A tyrosine on a β-strand, with an isoleucine two places before it, offers a binder a hydrophobic foothold on TrmO, the tRNA (N6-threonylcarbamoyladenosine(37)-N6)-methyltransferase of Kosmotoga sp. The starting binder is a helical miniprotein of 79 residues. All structures and binding changes described here are computed, and none was measured in the laboratory.

Target: MKFEIRPIGIVYSPFKEKSSAPPQVRYSLQAKATVEIYPDYIEGINDLERFEHIIILSYLHRSNGYSLMTVPRTDSIKRGLFSTRSPNRPNPVALSVTKLIEINNNILYIQGIDLIDGTPIIDIKPYIKEIECI

Starting binder: GDDDDDDAEIAALAAAVREILELYEENGGELTDEQLDALRKKLLPSMDYRDDPALSALIKSVAAVIARVQTRRYERRRQ

Folding the sequences together gives this model.
Amino acid sequence: MKFEIRPIGIVYSPFKEKSSAPPQVRYSLQAKATVEIYPDYIEGINDLERFEHIIILSYLHRSNGYSLMTVPRTDSIKRGLFSTRSPNRPNPVALSVTKLIEINNNILYIQGIDLIDGTPIIDIKPYIKEIECI
Amino acid sequence: GDDDDDDAEIAALAAAVREILELYEENGGELTDEQLDALRKKLLPSMDYRDDPALSALIKSVAAVIARVQTRRYERRRQ
């Protein structure tokens, strides 16, 4: 079974190449970026400004290949891929929780993102602490 | 000090953004890919000063221009 996923927007960030990206999520907490939502999906961001934080699902379009056993950045031994947050996956989908600073027209101003410039966005969800934190 | 440096940067960002917005108007609501990318590149540093009333207004104008250009390009691809 195969299914299609369509991008709904694109990230513009200061991180142009892998060497520009911060090595850890906590260093990206200050990084600001914009997300432009494509015209067909603009109505879908209505009322999103109610939330201080949002979840961004993106496709890591520069990821190439994967191994089901890999060495994660925070460890020195091979682990099963799905017990890691390695970007090289069968479906290289990234989950980012970002601060939503402001929305103007089809542009979201966000903070706390480590995505490379040009990364396509496939979905957005509100971050709801009572749902997301166990 | 730091306030004087911020004022200079705010003025420079505002001037650069206004120049592109003037081209947008002169070109009948069109921008080249290069001009659109330049506008985007000024938008991010302007976010550091989004509380400044002059840049706040320009940021909103930039967002509206980007939206209009993107909508026009999207509609052309569908034709």

That tyrosine is Y109 and its neighbour I107. Around them the target presents the charged K32 and E36, a loop bearing P39 and D40, and the asparagines N104 to N106. Binder helices 2 and 3 face this surface. Every swap is in the binder, and each mutant is made from, and compared with, the best design so far.

## A67→Q

A67, in helix 3, only grazes the target's N105 and N106. With glutamine here, computed binding goes up, and the swap is kept. Q67 lies against the target's I42 and both asparagines, hydrogen-bonding to N105 and the backbone of N106. Its length and amide appear well matched to this polar loop.

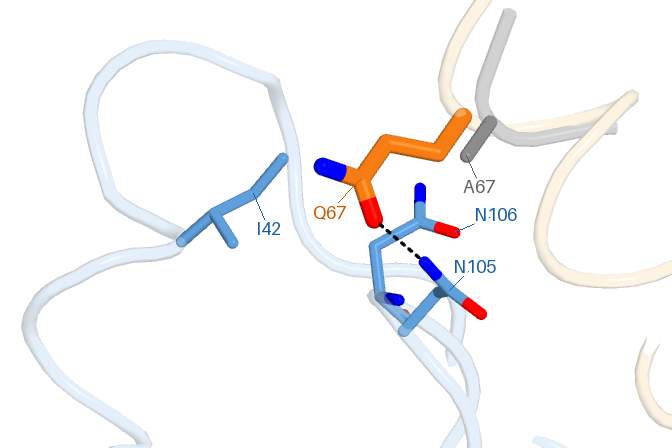
A67→Q beside target I42, N105 and N106, with the old side chain gray, the new one orange and target residues blue. Here and below, any dashes link polar atoms that lie close in one sampled model; only those that persist from model to model count as bonds in the text.

## A64→Q

The backbone of A64 hydrogen-bonds to the target's N105. Glutamine is predicted to be neutral and is not retained. Q64 rests against N105 instead, apparently trading one contact for another of similar worth.

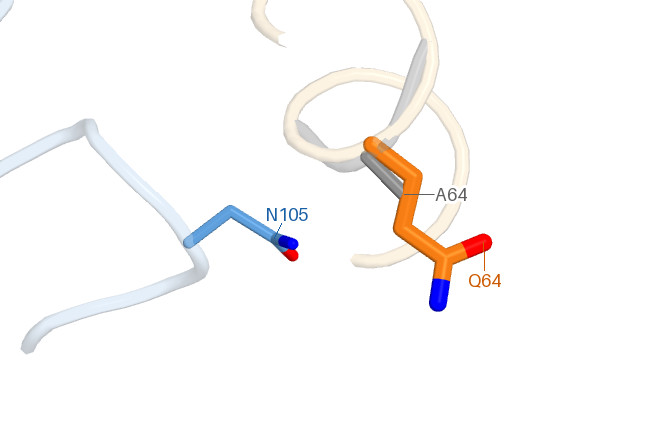
A64→Q beside target N105.

## K60→S

K60, in helix 3, lightly touches the target's E102, N104 and N105. Serine is predicted to be strongly deleterious, although it hydrogen-bonds to N104. Lysine may supply a useful attraction to the acidic E102 without close contact.

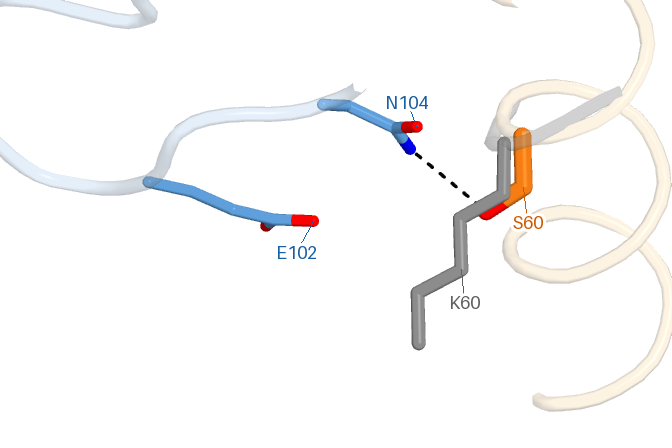
K60→S near target E102 and N104.

## I59→L/Y74→R

In helix 3, I59 brushes the target's N104 and Y109, while Y74 lies against P39 and D40 and hydrogen-bonds to the latter. Computed binding goes down. R74 makes a salt bridge with D40, but L59 only skims Y109 and the binder's A64 loses its bond to N105. Neither swap can be blamed separately.

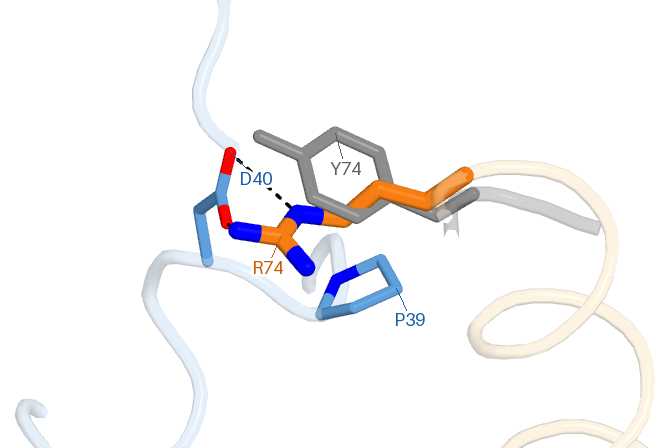
Y74→R beside target P39 and D40.

## I66→F/R78→W

Both residues lie at the margin of helix 3's footprint, I66 near the target's E36, N106 and I107, and R78 near D40. The predicted effect is strongly negative, and the binder can no longer be placed reliably. Either large ring may crowd the interface.

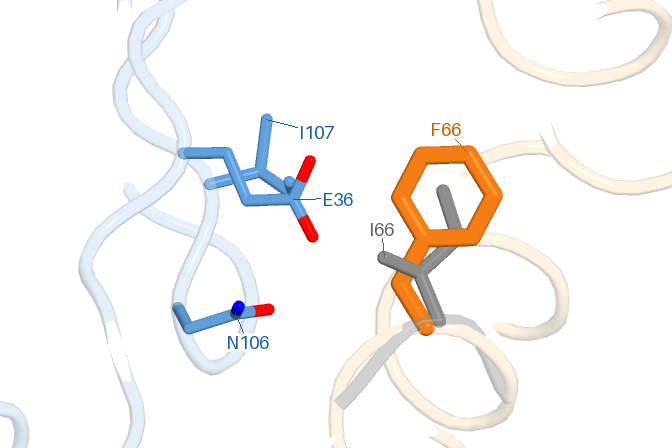
I66→F near target E36, N106 and I107.

## Q70→T/Y74→H

Q70 hydrogen-bonds to the target's E36, and Y74, a turn further on, to D40. Computed binding goes up sharply, and both swaps are carried forward. H74 preserves the contacts with P39 and D40, hydrogen bond included, while T70 gives up the bond to E36. Smaller side chains may let helix 3 settle better, though the contacts do not explain the gain or divide the credit.

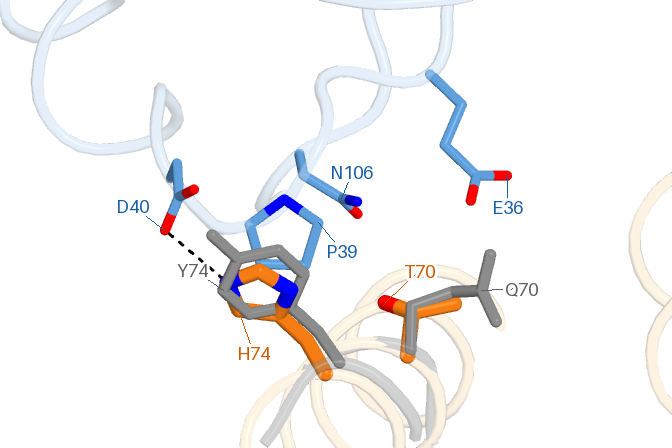
Q70→T/Y74→H with target E36, P39, D40 and N106.

## R77→A

R77, near the end of helix 3, has no lasting contact with the target. Alanine is predicted to be tolerated but is not adopted. It makes no contact either, suggesting that this position lies outside the interface.

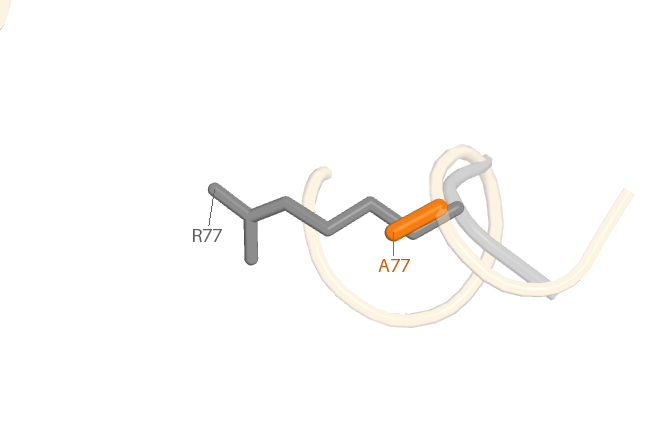
R77→A, with no target residue close enough to draw.

## A15→P/P45→A

Neither A15 in helix 1 nor P45 in helix 2 steadily touches the target. The pair is predicted to be highly damaging, leaving no dependable binding arrangement. Proline lacks the backbone NH a helix needs, so P15 may disturb the fold, although it is not tested alone.

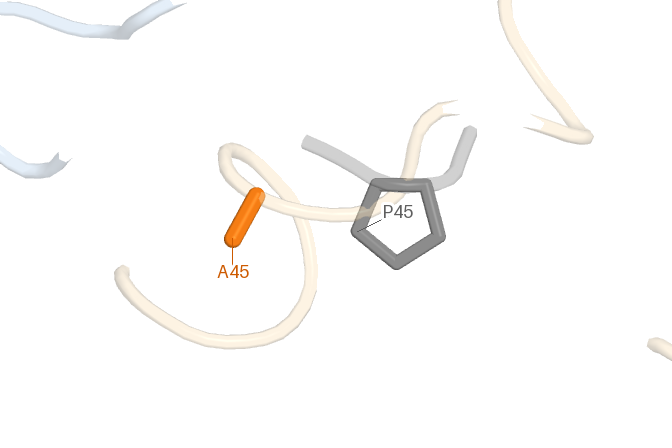
P45→A, with no target residue close enough to draw.

## M47→H

M47, in helix 2, rests against the target's K32 and Y109. With histidine, computed binding goes down steeply. H47 leaves Y109 and scarcely reaches K32, while the binder's D48 loses its salt bridge to K32 and L44 loses contact with K32 and T34. A polar ring seems a poor substitute for a flexible hydrophobic chain here.

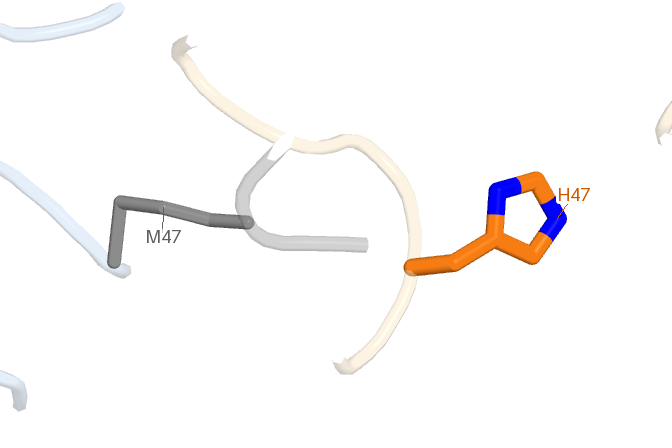
M47→H, with no target residue close enough to draw.

## L44→I/M47→F

L44, in helix 2, covers the target's S13 and K32 to T34, next to M47 on K32 and Y109. The pair is predicted to be neutral and is set aside. I44 keeps all but S13, and F47 meets I101, E102 and Y109, though the binder's R50 loses its salt bridge to E102. Retaining hydrophobic character probably explains the tolerance.

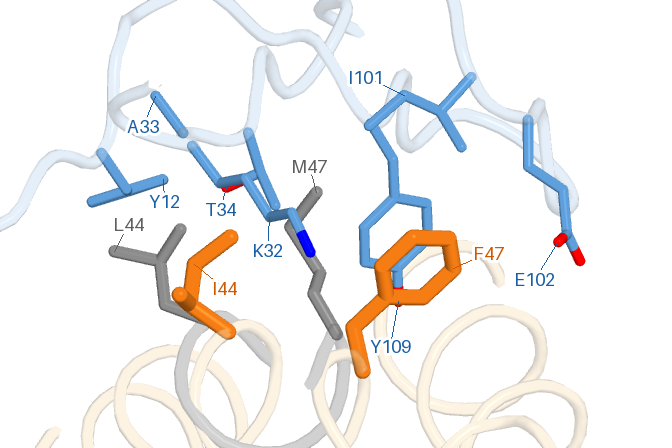
L44→I/M47→F among target residues including K32, A33, T34, I101 and Y109.

## R40→L/L44→A

R40, in helix 2, lies against and hydrogen-bonds to the target's Y12 and forms a salt bridge with E36; L44 covers the patch around A33. The predicted effect is severely negative, with no trustworthy complex. Leucine cannot make arginine's polar bonds and alanine covers little surface, so either loss could be responsible.

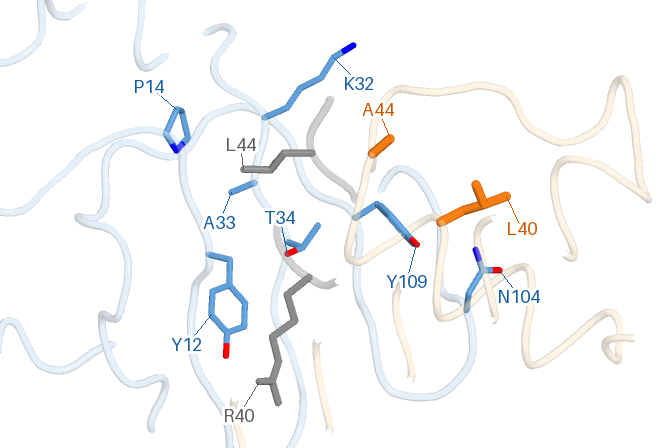
R40→L/L44→A with target residues including Y12, K32, A33 and T34.

## K41→Y

K41, in helix 2, makes no persistent target contact. Computed binding is essentially unchanged by tyrosine, so lysine stays. Y41 reaches the target's Y12 and hydrogen-bonds to D117, but these peripheral contacts seem to add little.

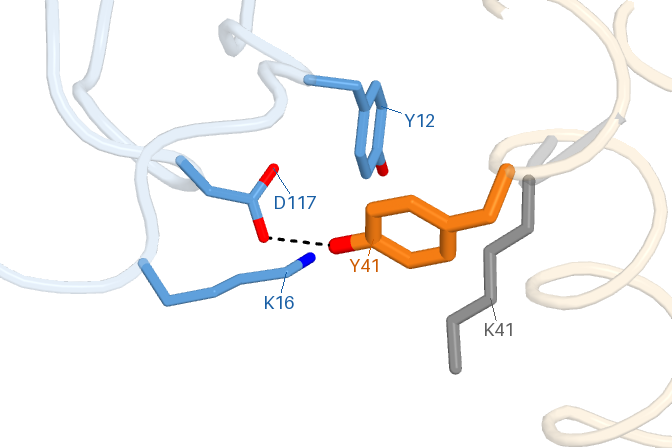
K41→Y near target Y12, K16 and D117.

## P45→A/R50→M

P45 has no steady target contact, whereas R50, in the loop after helix 2, touches the target's I101 and forms a salt bridge with E102. The combination is predicted to be beneficial and joins the best design so far. M50 lies against E102 and Y109, and the binder's I59 and M47 gain contact with Y109 and A33, respectively. Better burial of Y109 may help, as may a more regular helix with A45, which still touches nothing. The tolerance of A45 here also points to P15 as the earlier problem.

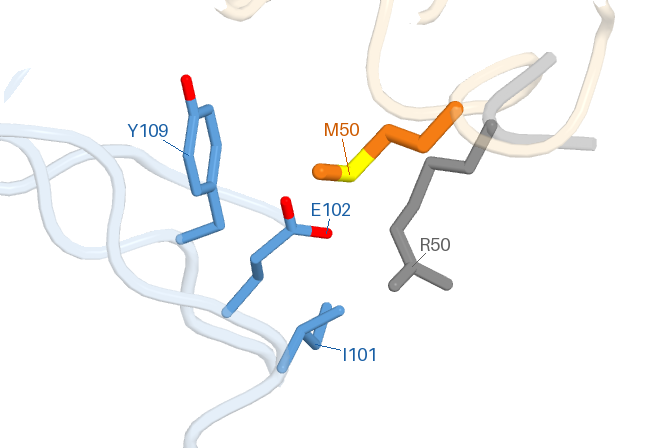
R50→M beside target I101, E102 and Y109.

## K60→F

K60 sits loosely beside the target's E102, N104 and N105. Phenylalanine is predicted to be deleterious. F60 leans on N104, but the binder's Q67 loses its hydrogen bond to N105. Both a small polar and a large aromatic replacement have now lowered computed binding, consistent with a role for lysine's charge.

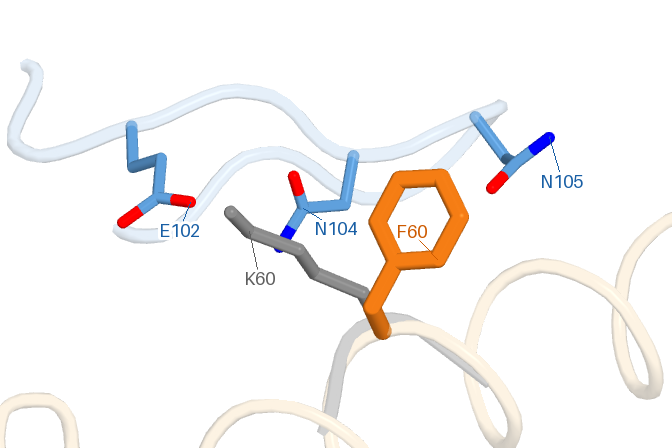
K60→F near target E102, N104 and N105.

## L44→F/Q67→R

L44 now contacts the target's S13 and A33, and Q67 hydrogen-bonds to N105 and N106. Computed binding goes down markedly. F44 extends to P14, while R67 stays against the asparagine loop without those bonds, and the binder's A64 loses its bond to N105. The missing bonds are a plausible cause, but the bulk of F44 may contribute.

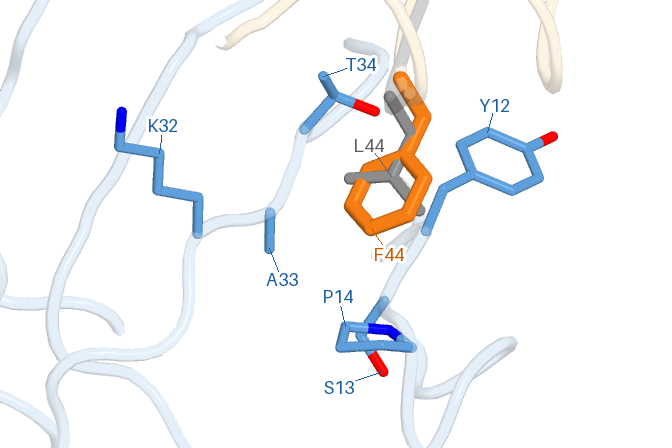
L44→F with target residues including Y12, S13, P14 and A33.

## M47→D/A64→Y

M47 spans the target's K32, A33 and Y109, and the backbone of A64 bonds to N105. These swaps are predicted to be very damaging, and the binder's position becomes uncertain. Aspartate would put a charge into a hydrophobic contact, and tyrosine might crowd the asparagine loop.

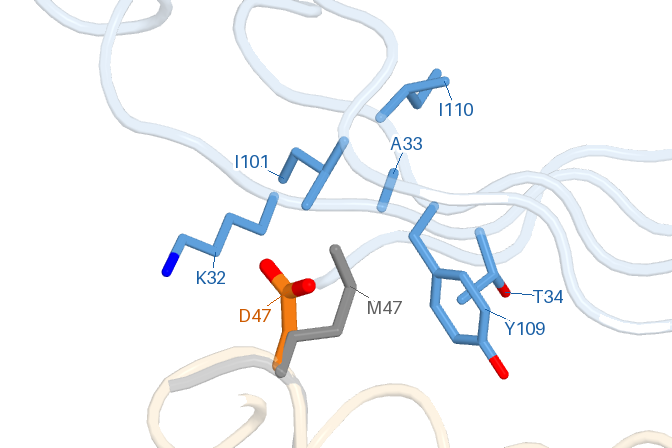
M47→D with target residues including K32, A33 and Y109.

## I66→K/H74→F

I66 grazes the target's E36, N106 and I107, while H74 hydrogen-bonds to D40. The predicted effect is strongly negative. K66 forms a salt bridge with E36, but the binder's R40 loses its bonds to E36 and Y12, perhaps through competition. F74 keeps its place but cannot hydrogen-bond to D40, so both swaps are suspect.

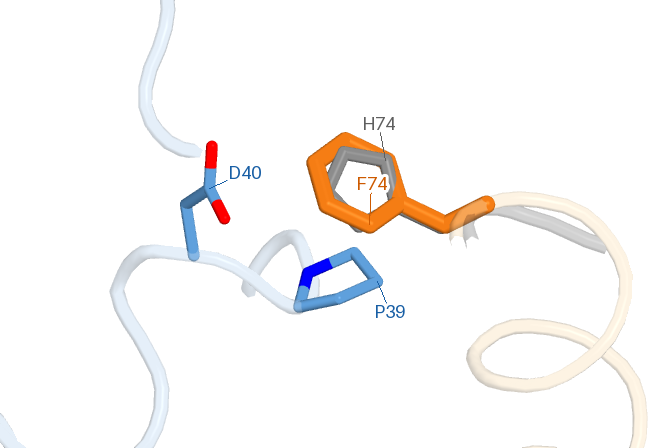
H74→F beside target P39 and D40.

## I66→D

Here I66, loosely touching the target's E36, N106 and I107, is replaced alone. Computed binding goes down drastically, and no credible complex emerges. Aspartate may be repelled by E36, or may destabilise the helix where isoleucine supported it.

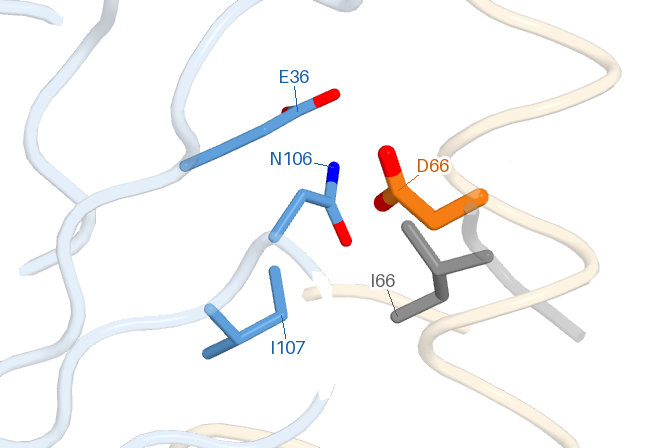
I66→D near target E36, N106 and I107.

## L43→F/A64→L

L43, in helix 2, rests on the target's I107, and A64 adjoins N105. The pair is predicted to be severely deleterious, with no reliable placement of the binder. Added bulk could be at fault, although the earlier tolerance of Q64 argues against size alone at position 64.

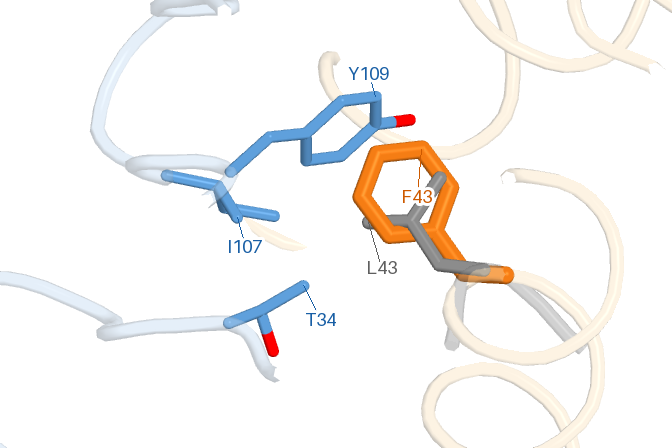
L43→F near target T34, I107 and Y109.

## What the target favors

The best design overall carries P45→A/R50→M/A67→Q/Q70→T/Y74→H. Its interface is modelled with confidence, and its computed binding is far above that of the starting binder.

Final binder: GDDDDDDAEIAALAAAVREILELYEENGGELTDEQLDALRKKLLASMDYMDDPALSALIKSVAAVIQRVTTRRHERRRQ

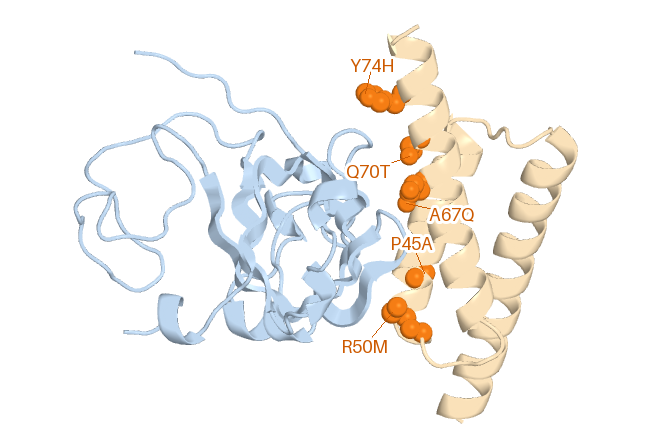
The final complex, with the target pale blue, the binder pale orange and the changed side chains as orange spheres.

The predictions favor a hydrophobic centre, with binder L43 and A63 on the target's I107, L44 on A33, and M47, M50 and I59 around Y109. Polar partners surround it: binder R40 for the target's Y12 and E36, D48 for K32, Q67 for N105 and N106, and H74, introduced together with the small T70, for D40. Of the retained swaps, only the glutamine at 67 shows its predicted benefit in isolation.

The predictions also favor keeping lysine at binder position 60 and isoleucine at 66, however light their contacts. They argue against polar residues at 47, charge at 66 and, less directly, proline within helix 1 or extra bulk at 43. An added hydrogen bond or salt bridge is not enough to raise computed binding, particularly when established ones are lost.